Mutations in a nanobody designed against a DUF4123 domain-containing protein

The target is a DUF4123 domain-containing protein from Xanthomonadaceae.

Target sequence: MIDPALLERLRGVAFDGAATARDGVFAVLDGAMVERLPARLAVSGCEYSCLFSGALDPLLEEAAPHLVRLRADDPFGETVLRQGWNDHWGIVLHAGPGMGLYEVRQHLRRHLRVLDAEGRAMFFRFYDPRVFRLVIPQLERQARRDFFGPIRRFVVEDERPDTVLCFESNGALQGRAVALSPATLDTA

Starting nanobody (both chains are numbered sequentially): DVQLVESGGGLVQAGGSLRLSCAASGFTRGYYNSYWGRQAPGKGREWVSGIDALLGDTAYASSVKGRFTISRDNAKNTLYLQMNNLKPEDTALYYCVKSLLALPLVALFGDALSYWGQGTQVTVSS

Predicted structure:
């Protein structure tokens, strides 16, 4: 859970791309980390969709990753940042112009699996921020381009609770670290 | 307070069978993938088999495919490895592993985002 003193700066980083009115802001939330995620989304008023297709067993749906479109003044988006940040609820992303929930969902679904040494696909939990920040910097150039696709930025927890990692589609492999505390008043 | 405890190892003649068990505690169900790894004397760790936490997809190293079967009992938080038609080259210390990483990635990143048990010895005599 984020320090309340850092929340305003976090909100600014999470919605920075949307300030141009061209990029959509989305989260991929991990149903295994967010208690009763489908029920919370159903009453949130947000556009959302499970990344899995078809009729799902309820236990699978509860644990499944869900894509949610966020807006800067959205109460659910506030909850995601205030309660979920630094508790591994998921990742935030900015998609380019013309990319709605459906288009972002279709792109992300192509990356839910990674091949083993024998060419079999295994489930890839890229939406866990601990997995994301370990693995994404190690992708070769073409695989990184394919993973980003229409996505311009990922905004991800760092190990340091007062730091956010921003991974730009044309940016540094390790991402850009953004400190949340230097722009806030010292509360001591 | 995560814990992984393997059991079921022992001495067996070539062609025989063993069933390994791993009791897991402190892990969120549906979150960590489950694996069996092994390490023969004087050799590096290698992957044997895995089962995906969410979808239940399984994978096997080519050296054990068709002879070993990974399974789990979610109600008991227990992982199993049924080993049939054992060969002397299967002799190793077998580890239960929980990891956030998919199989190809867990092999690349070692212990990162992973928890390993103490291991149970399997010895296959010729």
């Amino acid at each position: 859970m984020i320090d309340p003193a850092l929340l305003e700066r976090l909100r600014g980083v999470a919605f920075d791309g949307a300030a141009t009115a061209r990029d959509g802001v989305f989260a991929v939330l991990d149903g295994a980390m967010v208690e009763r995620l489908p029920a919370r989304l159903a009453v949130s008023g947000c556009e959302y969709s499970c990344l899995f297709s078809g009729a799902l067993d309820p236990l699978l749906e509860e644990a499944a990753p869900h894509l949610v479109r966020l807006r800067a003044d959205d109460p659910f988006g506030e909850t995601v940042l205030r309660q979920g940040w630094n508790d591994h609820w998921g990742i935030v992303l900015h998609a380019g112009p013309g990319m709605g929930l459906y288009e972002v969902r279709q792109h992300l679904r192509r990356h839910l699996r990674v091949l083993d040494a024998e060419g079999r696909a295994m489930f890839f939990r890229f939406y866990d921020p601990r997995v994301f920040r370990l693995v994404i910097p190690q992708l070769e150039r073409q695989a990184r381009r394919d993973f980003f696709g229409p996505i311009r930025r990922f905004v991800v927890e760092d190990e340091r609770p007062d730091t956010v990692l921003c991974f730009e589609s044309n940016g540094a492999l390790q991402g850009r670290a953004v400190a949340l505390s230097p722009a806030t008043l010292d509360t001591a | 307070d995560v814990q992984l405890v393997e059991s079921g190892g022992g001495l067996v003649q070539a062609g025989g069978s063993l069933r390994l068990s791993c009791a897991a505690s402190g892990f969120t169900r549906g979150y960590y993938n489950s694996y069996w790894g092994r390490q023969a004397p004087g050799k590096g760790r290698e992957w044997v088999s895995g089962i995906d936490a969410l979808l239940g997809d399984t994978a096997y190293a080519s050296s054990v495919k068709g002879r070993f079967t990974i399974s789990r009992d979610n109600a008991k938080n227990t992982l199993y490895l049924q080993m049939n038609n054992l060969k002397p080259e299967d002799t190793a210390l077998y580890y239960c592993v929980k990891s956030l990483l998919a199989l190809p990635l867990v092999a690349l990143f070692g212990d990162a985002l992973s928890y390993w048990g103490q291991g149970t010895q399997v010895t296959v005599s010729s």

All structures and binding outcomes here are computed predictions, not measurements.

1. With p.Tyr35Gly in CDR1, the binder is predicted to bind more tightly than the starting design. Tyr35 only grazes target Met122, and glycine makes no steady contact. Elsewhere, binder Ser62 gains a hydrogen bond to target Glu118, while binder Pro104 leaves target Val114 and Leu115. Removing the ring may let nearby loops resettle, but the contacts do not clearly explain the gain. The mutation is carried forward.

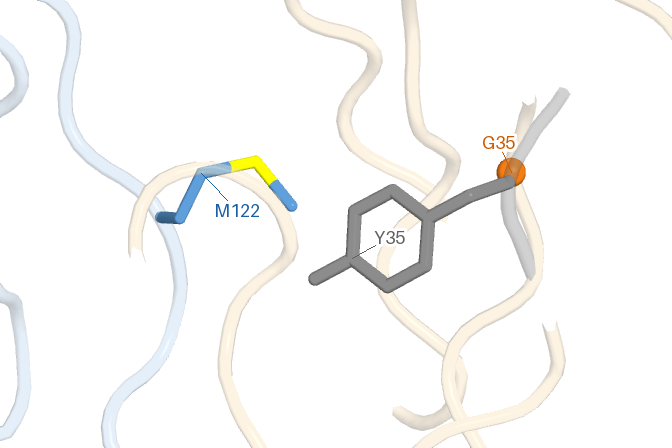
Mutation p.Tyr35Gly beside target Met122, with the old side chain in gray, the new one in orange and the target in blue. Here and below, any dashes link polar atoms that lie close in one sampled model; a bond that most other predictions lack is treated as absent in the text.

2. The p.Leu113Met mutant is expected to bind far less avidly than the best design so far. In CDR3, Leu113 packs against Arg130, Val131 and Leu134 on a target helix, whereas methionine reaches only Arg130. Both are hydrophobic, so leucine's branched shape probably matters here. Leu113 stays.

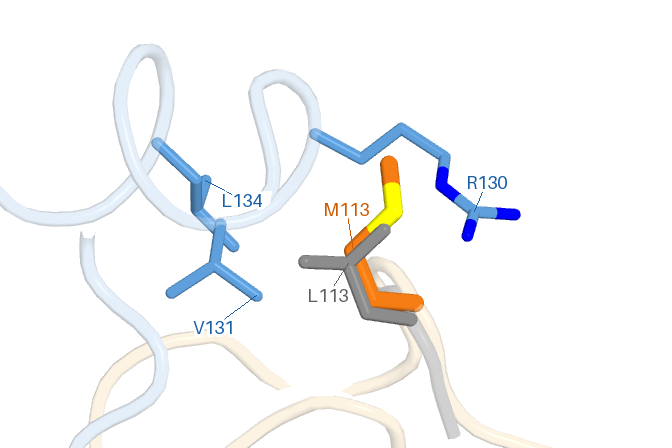
Mutation p.Leu113Met with target Arg130, Val131 and Leu134.

3. Relative to the best design so far, the variant with p.Ala102Leu and p.Leu113Ile is predicted to bind much worse. Ala102 in CDR3 rests on target Met122 and Leu113 on the target helix, but the variant has no reliable modelled placement. Added bulk at 102 or a shifted branch at 113 could be responsible. Neither is kept.

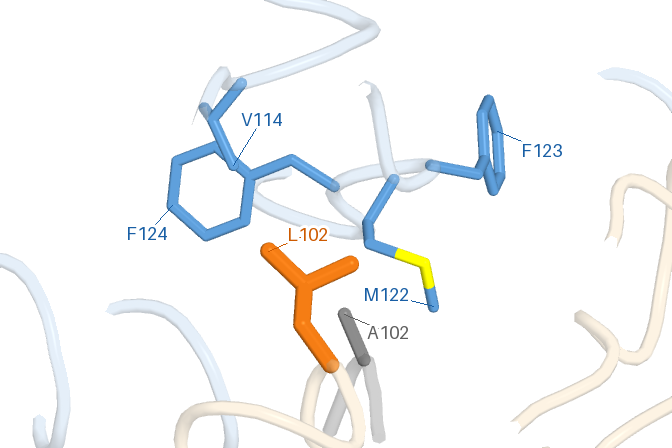
Mutation p.Ala102Leu with target Val114, Met122, Phe123 and Phe124.

4. Where p.Arg29Tyr, p.Tyr31Trp and p.Leu103Gly are made, predicted affinity drops sharply. Beforehand, CDR1 meets target Ala32 through a hydrogen bond from Arg29 to its backbone and through Tyr31 packing, while Leu103 in CDR3 lies against target Met122. The variant cannot be placed with confidence, so the effects of larger rings and a lost leucine remain unresolved. All are discarded.

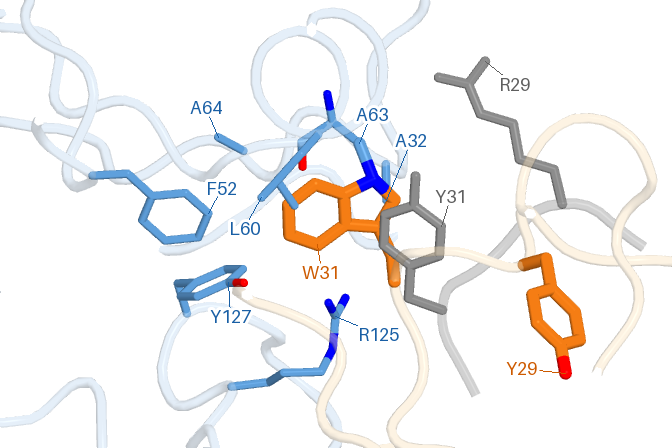
Mutations p.Tyr31Trp and p.Arg29Tyr near target Ala32, Phe52, Leu60, Ala63 and Arg125.

5. Predicted binding after p.Gly30Asp, p.Leu55Ile and p.Pro104Ala is reduced. In CDR2, Leu55 covers target Phe52, Leu60 and Phe123, and isoleucine misses Leu60. In CDR3, Pro104 packs on target Asp116 and Met122, which alanine only brushes. Binder position 30 makes no steady contact either way. Thinner packing in both loops plausibly explains the loss, and the variant is dropped.

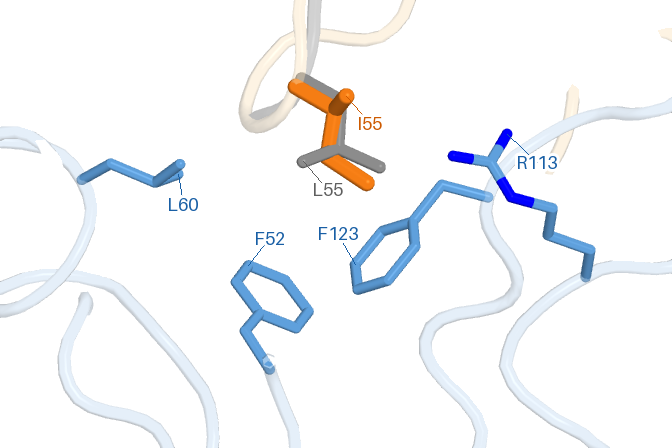
Mutation p.Leu55Ile with target Phe52, Leu60, Arg113 and Phe123.

6. With p.Arg29Pro, p.Leu101Phe and p.Leu113Phe, the binder is expected to bind far more loosely. Leu101 and Leu113 in CDR3 share target Val131 and Leu134, and the variant yields no trustworthy complex. Paired rings may crowd this helical surface, while proline cannot reproduce the hydrogen bond from Arg29 to target Ala32. None is retained.

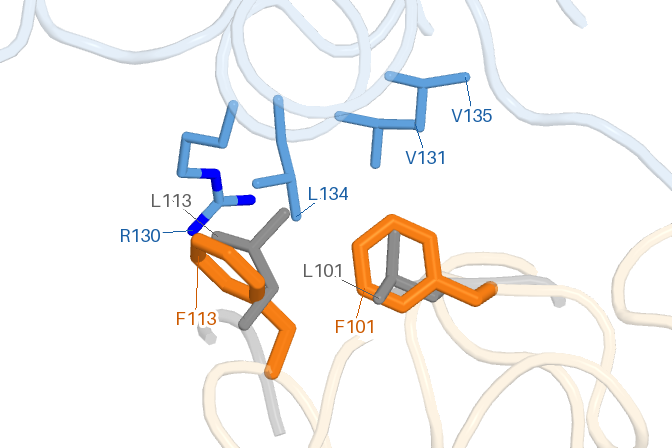
Mutations p.Leu101Phe and p.Leu113Phe with target Arg130, Val131, Leu134 and Val135.

7. The mutant carrying p.Arg29Tyr and p.Tyr31Asp is predicted to bind much less avidly than the best design so far. Both original residues contact target Ala32, and the modelled binding position becomes uncertain without them. Losing a positive charge and adding a negative one may suit this loop poorly, although no new contacts are available to support that inference. The pair is rejected.

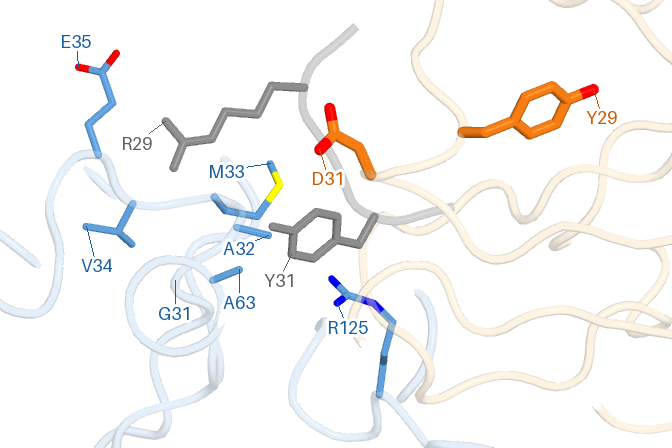
Mutations p.Tyr31Asp and p.Arg29Tyr, laid onto the earlier design's pose, near target Ala32, Met33, Glu35 and Arg125.

8. Relative to the best design so far, the variant with p.Leu55Tyr and p.Leu105Lys is expected to bind far worse. Tyr55 abandons target Phe52, Leu60 and Phe123 for target Arg113. In CDR3, Lys105 scarcely reaches target Val114, against which leucine packs. Binder Leu54, Ser62 and Leu100 also lose contacts, and new ones from binder Asp52 and Ala59 evidently do not compensate. More polar side chains seem ill suited to these hydrophobic sites, and both leucines stay.

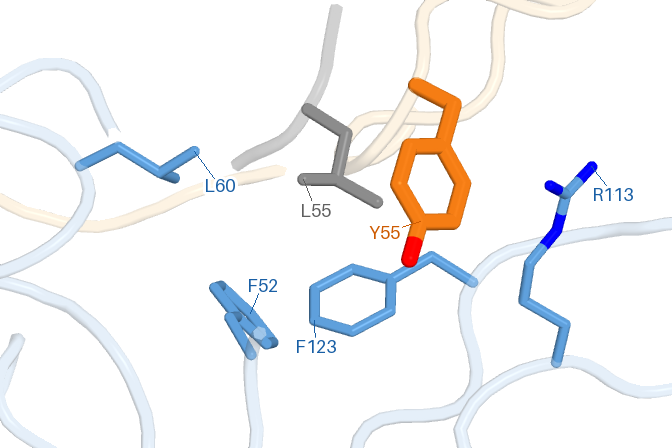
Mutation p.Leu55Tyr with target Phe52, Leu60, Arg113 and Phe123.

9. Where p.Phe109Met is made, predicted affinity falls steeply. Phe109 in CDR3 spans Leu134, Val135 and Gln138 on the target helix. Methionine keeps Leu134 and Gln138 but loses Val135, suggesting that a flexible chain cannot cover the same surface as a broad ring. Phe109 is retained.

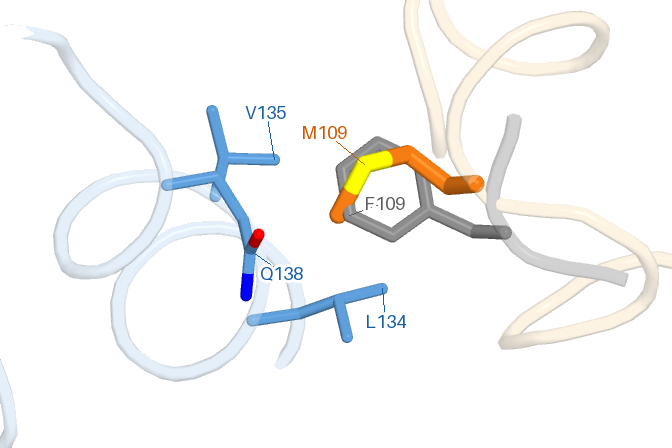
Mutation p.Phe109Met with target Leu134, Val135 and Gln138.

10. Modelled binding after p.Leu54Pro and p.Leu100Trp is weaker. In CDR2, Pro54 keeps target Phe52 and Phe123 but loses Leu60 and Ala63, and neighbouring binder Leu55 loses its packing. In CDR3, Trp100 meets target Met33 and Arg125 in place of Arg130. Binder Tyr31 picks up target Phe52, Leu60 and Ala64, but this rearrangement apparently cannot replace the CDR2 leucine contacts. Neither mutation is kept.

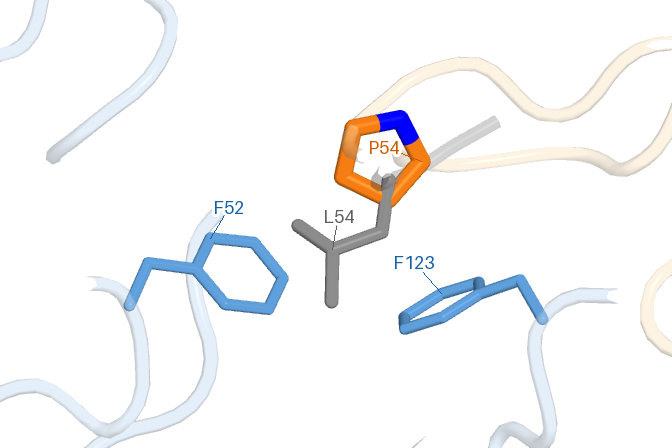
Mutation p.Leu54Pro with target Phe52 and Phe123, showing the old binder laid onto the new pose.

11. With p.Phe109Asn, the binder is predicted to bind much more loosely. Asparagine still touches target Leu134 and forms a hydrogen bond to Gln138, but, like methionine, it loses Val135. The polar bond seems a poor exchange for the ring's hydrophobic coverage. Phe109 again stays.

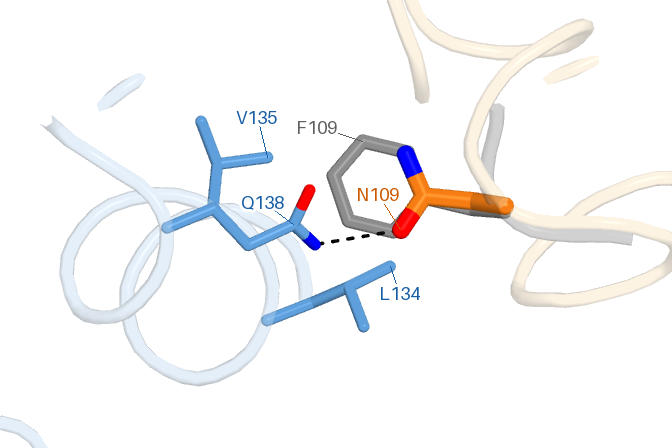
Mutation p.Phe109Asn with target Leu134, Val135 and Gln138.

12. The mutant carrying p.Ala102Pro and p.Ser114Thr is expected to bind more avidly than the best design so far. Pro102 packs on target Met122 as alanine does, and binder position 114 has no steady contact before or after. The contacts therefore leave the gain unexplained. Proline may stiffen CDR3 in a useful shape, but its effect is not separated from that of threonine. Both are carried forward.

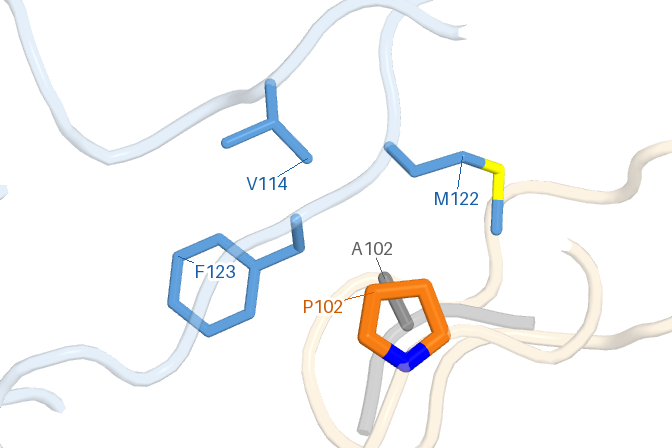
Mutation p.Ala102Pro with target Val114, Met122 and Phe123.

13. Relative to the best design so far, the variant with p.Arg29Asn, p.Tyr31Gln and p.Pro104Ile is predicted to bind better. Pro104 now rests only on target Met122, whereas isoleucine extends across the strand residues Val114, Asp116, Arg120, Ala121 and Met122. Gln31 trades target Ala32 and Ala63 for Met33, and its backbone hydrogen-bonds to target Arg125. Binder position 29 touches only lightly, both before and after.

Elsewhere, binder Asp57 gains a hydrogen bond to the backbone of target Phe123, and binder Pro102 and Leu105 settle on target Val114. Pro102 leaves target Met122, and binder Ala112 leaves target Leu134. Wider strand coverage is a plausible source of the gain, though no mutation is isolated. All three are carried forward.

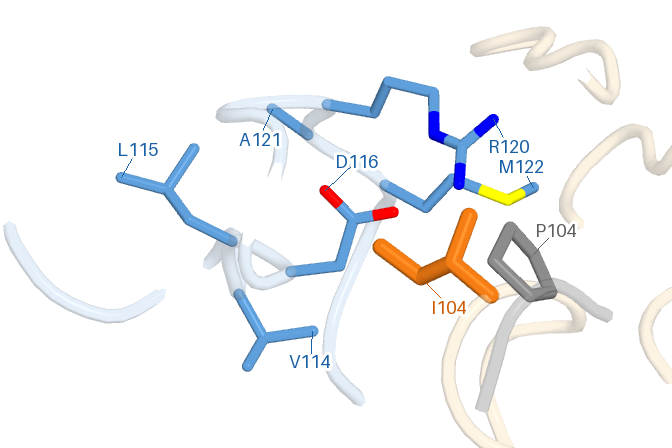
Mutation p.Pro104Ile with target Val114, Leu115, Asp116, Arg120, Ala121 and Met122.

14. Where p.Leu55Phe, p.Asp57Glu and p.Leu105Asn are made, predicted affinity declines sharply. Phe55 keeps leucine's partners, although adjacent binder Leu54 loses target Ala63. The longer Glu57 preserves the salt bridge to target Arg113 but not the hydrogen bond to the Phe123 backbone. Polar Asn105 lets go of target Val114. These losses probably outweigh the regained contact between binder Ala112 and target Leu134, and the variant is discarded.

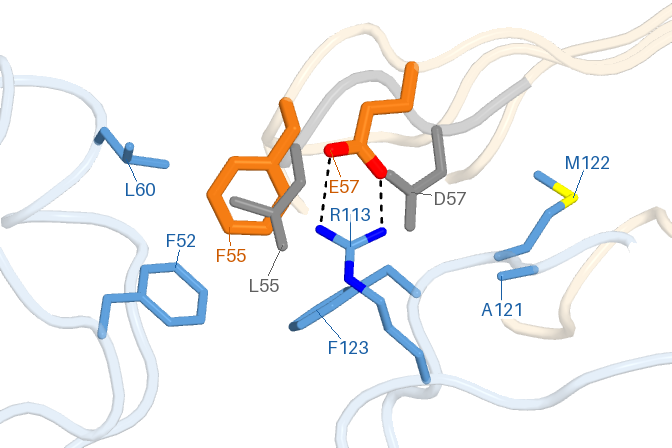
Mutations p.Leu55Phe and p.Asp57Glu with target Phe52, Leu60, Arg113 and Phe123.

15. Predicted binding after p.Gln31Tyr, p.Asp52Trp and p.Leu100Ile is greatly reduced. Beforehand, Gln31 engages target Met33 and Arg125, Asp52 in CDR2 lies against target Phe123, and Leu100 packs on target Arg130. No dependable complex emerges for the variant. Tryptophan may be too large at 52, but the cause cannot be assigned. None is kept.

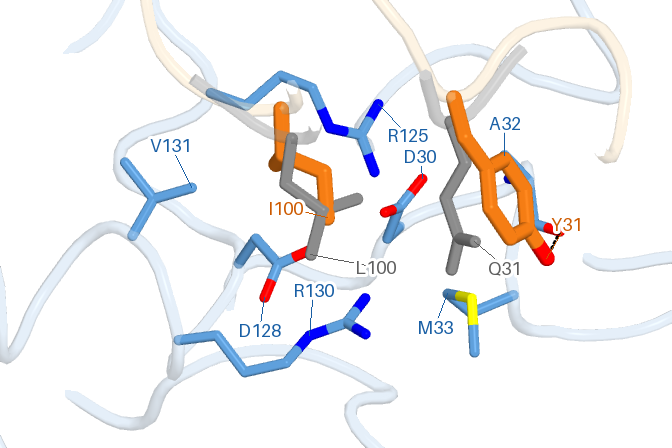
Mutations p.Gln31Tyr and p.Leu100Ile near target Met33, Arg125, Asp128 and Arg130.

The best design overall is variant 13, which carries p.Arg29Asn, p.Tyr31Gln, p.Tyr35Gly, p.Ala102Pro, p.Pro104Ile and p.Ser114Thr. It is predicted to bind far better than the starting design, with a confidently modelled interface.

Final sequence: DVQLVESGGGLVQAGGSLRLSCAASGFTNGQYNSGWGRQAPGKGREWVSGIDALLGDTAYASSVKGRFTISRDNAKNTLYLQMNNLKPEDTALYYCVKSLLPLILVALFGDALTYWGQGTQVTVSS

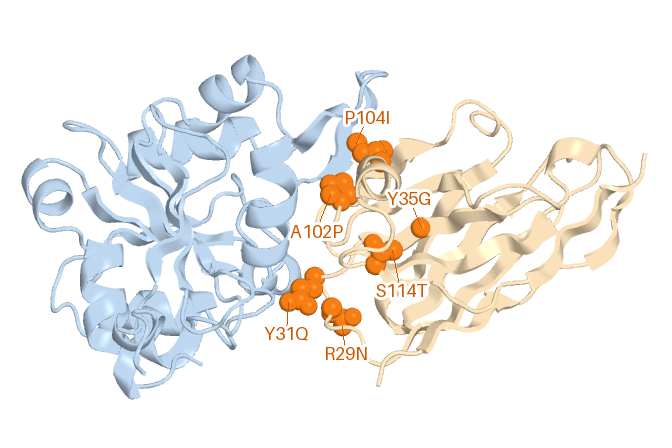
The whole final complex, with the target in pale blue, the binder in pale orange and side chains that differ from the start as orange spheres.

The predictions favor closely fitted hydrophobic side chains on three target surfaces. On the helix from Arg130 to Gln138, they favor binder leucines at 100, 101 and 113 and phenylalanine at 109, with the clearest evidence for Leu113 and Phe109. Against target Phe52, Leu60 and Phe123, they favor binder Leu54 and Leu55. On the strands around target Val114 and Met122, they favor binder Pro102, Ile104 and Leu105.

Polar contacts complete the favored interface. The short acidic side chain of binder Asp57 pairs with target Arg113, and Asp57 also bonds to the backbone of target Phe123. The binder backbone bonds to target Arg125 at Gly30 and Gln31, and to target Arg120 at Tyr60. Glycine is preferred to tyrosine at binder position 35.

The predictions argue against methionine at binder position 113 and methionine or asparagine at 109. Less certainly, because these mutations come in combinations, they disfavor replacing the CDR2 leucines, placing polar residues at 105, and adding large rings at 52, 100, 101 or 113.